Biochemist: Which surface does this nanobody cover on its target, an ASCH domain-containing protein from Phyllobacteriaceae?

Target: MLFRDQTLAAIASGEVTLAFRRRKRPTVKAGRRVRTASGVVLIGDIAIVDISALSESDASSAGFPTLEALREMLGPDDGTPVYRIELTGLEPDERVALRGEASLSDADWHALTLRFARWDKTAPGYFPSILRAIGAHPEVRAADLAAKAGVETPKFKQDVRKLKELGLTESLEIGYRLSPRGEAVLEKLREHRL

Starting binder: QVQLVESGGGLVQAGGSLRLSCAASESLSNIFIMGWFRQAPGPEREFVATIFIGTGSTYYRNSVKGRFTISRDNAKNTVYLQMNNMKPEDTAVYYCAAQSLRYFSPRRGYAYWGQGTQVTVSS

Backbone model:
Amino acid sequence: MLFRDQTLAAIASGEVTLAFRRRKRPTVKAGRRVRTASGVVLIGDIAIVDISALSESDASSAGFPTLEALREMLGPDDGTPVYRIELTGLEPDERVALRGEASLSDADWHALTLRFARWDKTAPGYFPSILRAIGAHPEVRAADLAAKAGVETPKFKQDVRKLKELGLTESLEIGYRLSPRGEAVLEKLREHRL
Amino acid sequence: QVQLVESGGGLVQAGGSLRLSCAASESLSNIFIMGWFRQAPGPEREFVATIFIGTGSTYYRNSVKGRFTISRDNAKNTVYLQMNNMKPEDTAVYYCAAQSLRYFSPRRGYAYWGQGTQVTVSS
Repeated sequence: MLFRDQTLAAIASGEVTLAFRRRKRPTVKAGRRVRTASGVVLIGDIAIVDISALSESDASSAGFPTLEALREMLGPDDGTPVYRIELTGLEPDERVALRGEASLSDADWHALTLRFARWDKTAPGYFPSILRAIGAHPEVRAADLAAKAGVETPKFKQDVRKLKELGLTESLEIGYRLSPRGEAVLEKLREHRL
Repeated sequence: QVQLVESGGGLVQAGGSLRLSCAASESLSNIFIMGWFRQAPGPEREFVATIFIGTGSTYYRNSVKGRFTISRDNAKNTVYLQMNNMKPEDTAVYYCAAQSLRYFSPRRGYAYWGQGTQVTVSS
């Protein structure tokens, strides 16, 4: 399912909340995320609709100036279903983010502390302690770090992967090291006694 | 968390021009999308213009297309709305909005909003 940049901007603004597609089968599922070159579209409910029951409001919500324009895009009825697809938002693509940045803004810091607090709900200070362990023991095997942390090696690796997805750690042939961003976060943790 | 501060609002006669500024608390390189919205008495807040920071692509509400221009100055971490040939129906509180590349929210579109600046167009 393809979206033009103009459509993506309109989804982000709330001007476009619907897409209509004449298809033999739905190409997306309700609740799925659709990756595009300029972001990730969030899919809501999907339903088959009767094109004769569409309104001018439906056309406007799909980014068409008129109902006639929407019906023209859908083409003649050839027995193929028309799907009404809710578009609930646009998000940035996290996988394109944040590589190698050495600086840490106050906003970045605040967001990270909220993320750690959410993850650490049952084990206060756990993720900061992993970051400290990697910083103090670069290139040490995950099994040895896990033993020091008192956790099973598979769980430790999974938890470090969460830090890696935030751009804070790098995996090495043996063990880990902090990225430049990870070093900045660790310094902030020390300054805030966390 | 991104803080946004609007400025440049005021009173202008019909046919006149104003330029709004929105200063971001962080580098624009950390922002996915920025936009301008407005709210007049009665109607809901409506979209005006948007810019994808990475690509520079822009999009405008049809009623302002050709009259308003959104632009950015990366060195000043600022996005502008140049409003020309203004009409009384452009009278509203104008809000700047943004979505961060770094702070995730499952909310659609824009997570951060400024306090707004009043724009009044007299006939």

Structural biologist: An early helix and nearby strands and loops. Numbering each chain sequentially, binder Phe37, Phe47, Phe52, Tyr59 and Tyr110 line the target helix from Gln6 to Ser13. Binder Phe32 covers target Ser38, Gly39 and Leu90 to Pro92, and binder Arg61 pairs with target Glu15. Every structure and outcome here reflects a computed view of the interface rather than a laboratory measurement.

Biochemist: Does swapping binder Tyr59 to Asn weaken or strengthen the grip?

Structural biologist: Neither, the predicted grip is essentially unchanged, so the starting design remains our baseline. In CDR2, tyrosine lies against target Gln6, Ala9 and Ala10. Asparagine keeps the first two and hydrogen-bonds to the Gln6 backbone, perhaps offsetting packing lost by binder Phe47 and Tyr110.

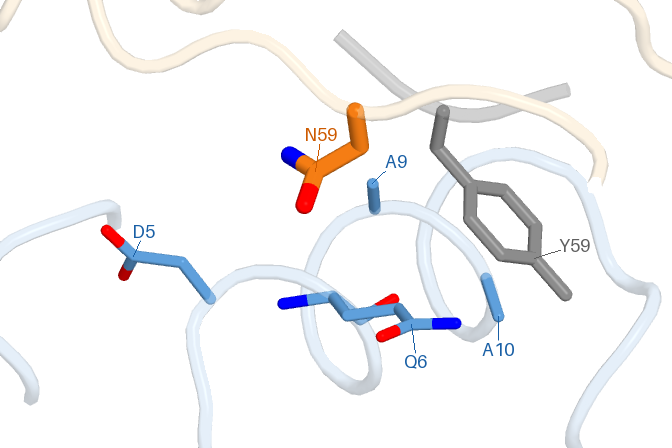
Binder Tyr59 (gray) to Asn (orange), with target Asp5, Gln6, Ala9 and Ala10 in blue. Dashes in these pictures mark polar contacts in a single prediction; some don't hold up in repeat predictions, and the text doesn't count them.

Biochemist: After Leu101 to Asn, does the binder attach better?

Structural biologist: No, it is predicted to attach about as before, and leucine stays. This CDR3 residue trades a glancing contact with target Pro92 for packing against Ala97, apparently an even exchange.

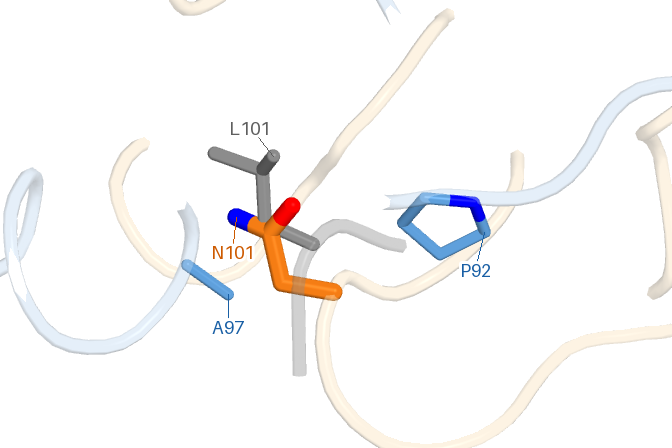
Binder Leu101 to Asn, with target Pro92 and Ala97.

Biochemist: Is the interaction likely to be reinforced by Arg108 to Phe?

Structural biologist: No, it is predicted to be undermined. The CDR3 arginine only brushes target Ile11, Gly14, Thr88 and Gly89, yet the variant cannot be placed reliably. This rim may suit a flexible, charged side chain better than a hydrophobic ring, and arginine stays.

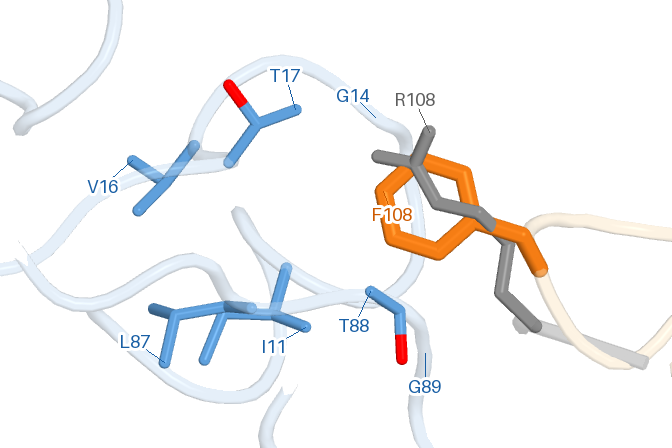
Binder Arg108 to Phe, with target residues including Ile11, Gly14, Thr88 and Gly89.

Biochemist: Is binding enhanced in the Ser57 to Asp variant?

Structural biologist: No, predicted binding is greatly diminished, so serine remains. It sits in CDR2, just within reach of target Asp5. With aspartate, no convincing bound arrangement emerges, plausibly because the two negative charges repel.

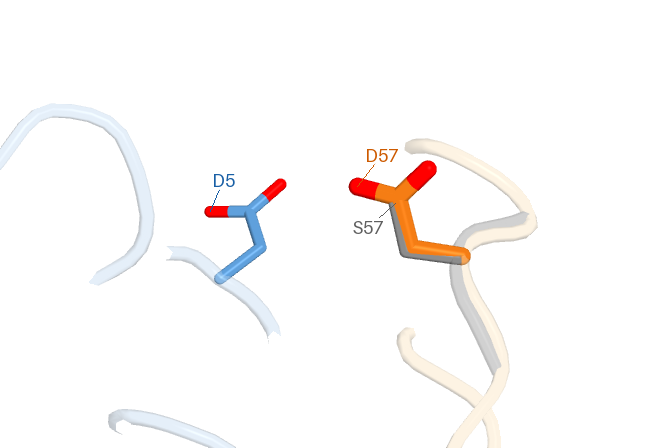
Binder Ser57 to Asp, overlaid on the baseline pose, with target Asp5.

Biochemist: What do Tyr59 to His, Ser100 to Met, Arg102 to Lys and Gly109 to Ile do together?

Structural biologist: They tighten the predicted interaction, and this variant becomes the baseline. His59 rests on target Asp5, Gln6 and Ala9, leaving Ala10. In CDR3, Lys102 forms a salt bridge with target Glu101, which arginine only skims. Ile109 lays a hydrophobic side chain on target Ala12 and Leu90, where glycine offers little. Met100, like serine, hardly reaches target Pro92. Binder Thr55 also gains a hydrogen bond to target Ser38. This comparison cannot divide the credit among the swaps.

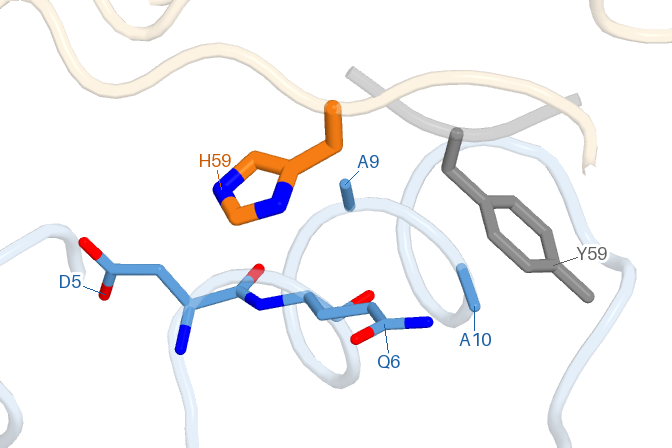
Binder Tyr59 to His, with target Asp5, Gln6, Ala9 and Ala10.

Biochemist: Is Ser29 to Lys likely to hurt the interaction?

Structural biologist: No, it is expected to stay about the same, and the baseline stands. The CDR1 serine touches target Pro180, whereas lysine finds no lasting partner, suggesting that this contact is dispensable.

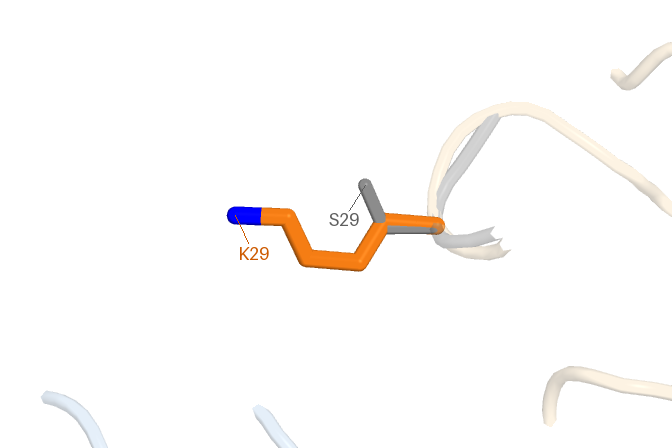
Binder Ser29 to Lys, with the baseline overlaid on the variant's pose and no target residue close enough to draw.

Biochemist: Does Gly54 to Asn weaken or strengthen the grip?

Structural biologist: It strengthens the modelled grip and joins the baseline. Glycine has no consistent contact, while asparagine reaches from CDR2 to target Val96, on another helix. The added packing may explain the gain, even though binder Ser29 leaves target Pro180.

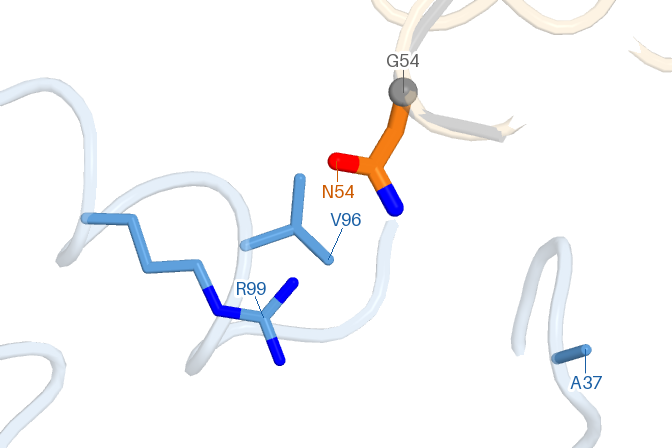
Binder Gly54 to Asn, with target Ala37, Val96 and Arg99.

Biochemist: After Thr50 to Met, does the binder attach better?

Structural biologist: Yes, it is predicted to attach better, and the swap is carried forward. Both side chains meet target Ala9 from CDR2, and binder Phe52 loses its contact with target Leu90. Flexible, nonpolar methionine may fit the alanine's methyl group better, but the contacts alone don't explain the gain.

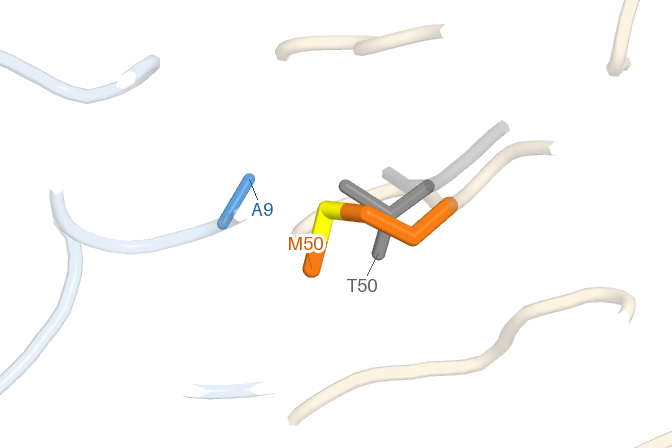
Binder Thr50 to Met, with target Ala9.

Biochemist: Is Ser105 to Asn likely to reinforce the interaction?

Structural biologist: No, the prediction leaves it much as it is, and serine stays. Neither small polar residue makes steady contact from this CDR3 position, which probably explains the indifference.

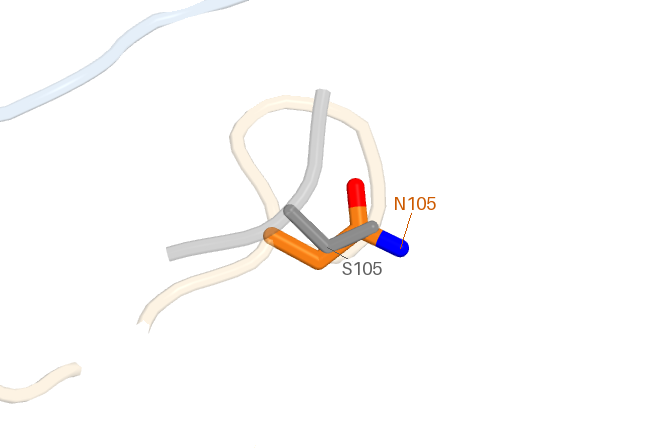
Binder Ser105 to Asn, with no target residue near enough to show.

Biochemist: Is binding enhanced by combining Ile31 to Leu, His59 to Tyr, Pro106 to Arg and Ile109 to Gly?

Structural biologist: No, computed binding is sharply diminished, so none is kept. Glycine gives up isoleucine's packing against target Ile11, Ala12, Gly89 and Leu90. Arginine loses proline's contact with target Leu42, and tyrosine loses histidine's with Asp5. Position 31 in CDR1 has no regular partner either way. The binder shifts, gaining a hydrogen bond from its Gln99 to the target Leu90 backbone but losing those from its Thr55 and Ser57 to target Ser38 and Asp5. Lost hydrophobic packing may contribute, though no swap is isolated here.

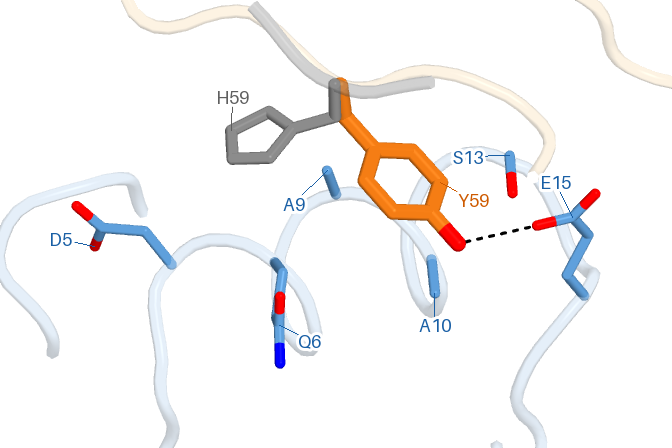
Binder His59 to Tyr, with target residues including Asp5, Gln6 and Ala9.

Biochemist: What does Phe52 to Asp do to the interaction?

Structural biologist: It loosens the predicted interaction severely, and phenylalanine stays. The CDR2 ring nestles against target Leu8, Ala9 and Ser38, while the variant has no dependable placement. Burying a charge on that largely nonpolar patch would probably be costly, on top of losing the ring.

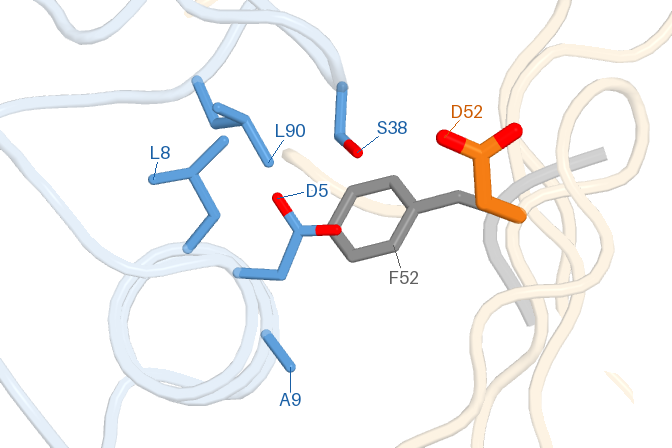
Binder Phe52 to Asp, overlaid on the baseline pose, with target residues including Leu8, Ala9 and Ser38.

Biochemist: Are Met50 to Thr, His59 to Tyr, Met100 to Ser and Phe104 to Tyr together likely to hurt?

Structural biologist: Yes, they are predicted to hurt badly, so the baseline holds. Threonine still meets target Ala9, and serine loses only a faint contact with target Pro92. Tyr59 leaves target Asp5 for Ala10 and a hydrogen bond to Glu15. In CDR3, Tyr104 keeps target Pro92 but loses Glu91, and elsewhere binder Asn54 leaves target Val96. Undoing the favorable methionine swap may account for part of the drop.

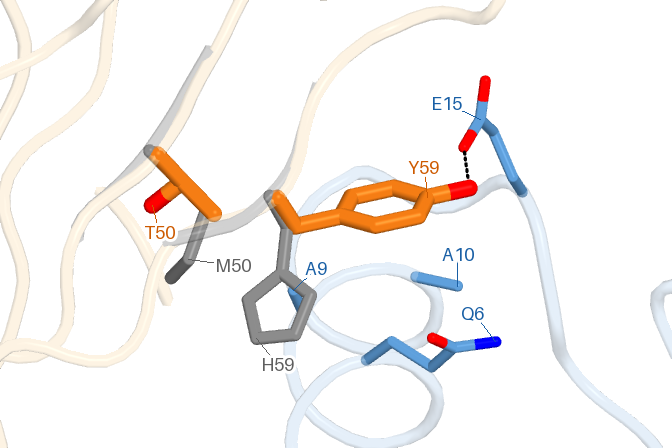
Binder His59 to Tyr and Met50 to Thr, with the baseline overlaid on the variant's pose, beside target Gln6, Ala9, Ala10 and Glu15.

Biochemist: Does Leu101 to Ile weaken or strengthen the grip?

Structural biologist: It greatly weakens the predicted grip, so leucine remains. Leucine now rests on target Ala97, and isoleucine adds Val96. However, binder His59 loses target Gln6, and binder Ile109 loses target Ile11 and Gly89. Isoleucine branches nearer the backbone than leucine or the asparagine tolerated in the starting design, so it may distort the loop.

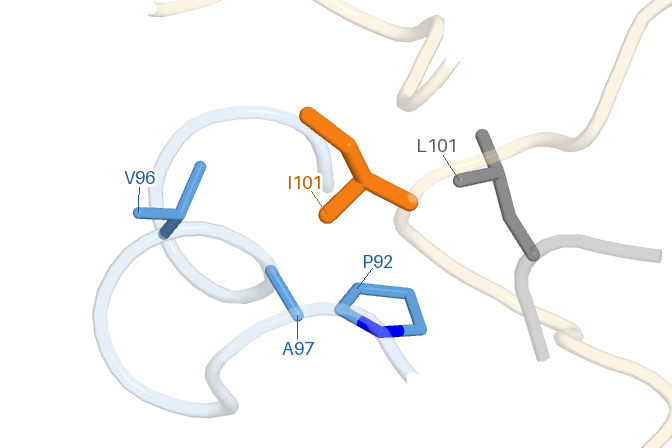
Binder Leu101 to Ile, with target Pro92, Val96 and Ala97.

Biochemist: With Met50 to Arg, Phe52 to Leu, Asn54 to His and Leu101 to Val, does the binder attach better?

Structural biologist: No, it is expected to attach far less well, and none is adopted. The baseline residues cover target Leu8, Ala9, Ser38, Val96 and Ala97, but the variant's position is too uncertain to assign contacts. A charge beside Ala9, the missing aromatic ring and valine's branching near the backbone are all possible causes.

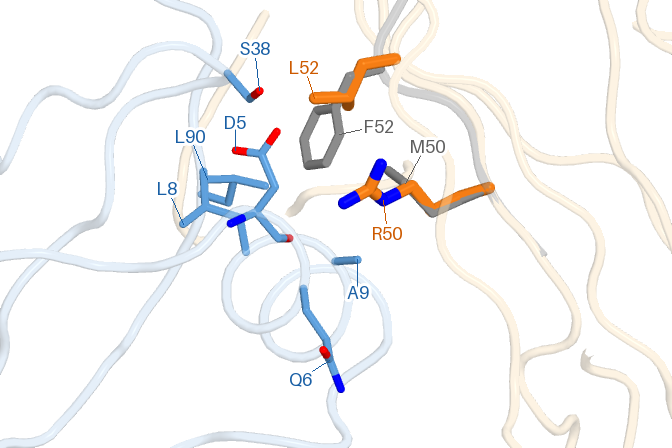
Binder Phe52 to Leu and Met50 to Arg, overlaid on the baseline pose, with target residues including Leu8, Ala9 and Ser38.

Biochemist: Is the interaction likely to be reinforced by His59 to Tyr alone?

Structural biologist: No, it is predicted to be heavily undermined, and histidine stays. Both rings contact target Asp5, Gln6 and Ala9. With tyrosine, though, binder Thr55 and Ser57 lose their hydrogen bonds to target Ser38 and Asp5, and binder Ile109 leaves target Gly89. The larger ring may nudge the binder out of register. Small size alone may not suffice, since asparagine brings no gain in the starting design.

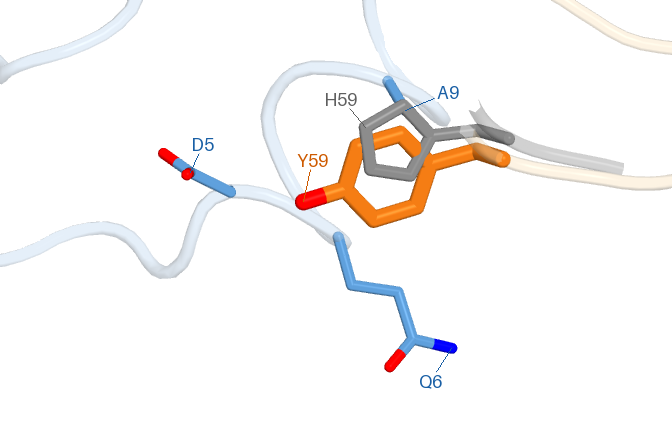
Binder His59 to Tyr, with target Asp5, Gln6 and Ala9.

Biochemist: Which design comes out best overall?

Structural biologist: The one carrying Thr50 to Met, Gly54 to Asn, Tyr59 to His, Ser100 to Met, Arg102 to Lys and Gly109 to Ile. Its predicted binding is far better than the starting design's, with moderate confidence in the interface.

Final binder: QVQLVESGGGLVQAGGSLRLSCAASESLSNIFIMGWFRQAPGPEREFVAMIFINTGSTHYRNSVKGRFTISRDNAKNTVYLQMNNMKPEDTAVYYCAAQMLKYFSPRRIYAYWGQGTQVTVSS

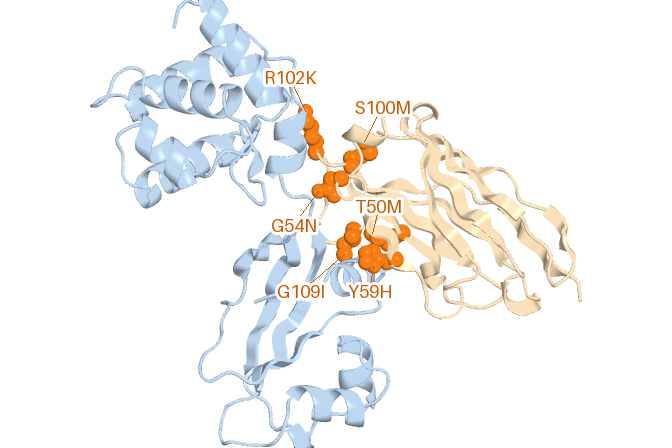
The whole final complex, with the target pale blue, the binder pale orange and side chains that differ from the start as orange spheres.

Biochemist: So what does this target want from a binder?

Structural biologist: The predictions favor nonpolar cover for the target's early helix and neighboring strands. Binder Met50 and Phe52 gather around target Ala9, Ile109 spans target Ala12 and Leu90, and Phe32 and Phe104 meet target Glu91 and Pro92. Around these, they favor compact polar binder residues: His59 on the helix, Asn54 against target Val96, and Thr55 and Ser57 as hydrogen-bond partners. Binder Lys102 complements target Glu101, though its contribution, like those of Ile109 and Met100, is never isolated.

Binder positions 29 and 105 tolerate the swaps tried. The predictions disfavor aspartate at 52 or 57, phenylalanine at 108, isoleucine at 101 and a return to tyrosine at 59. They also suggest judging each swap across the whole interface, since a side chain can keep its own contacts while others lose theirs.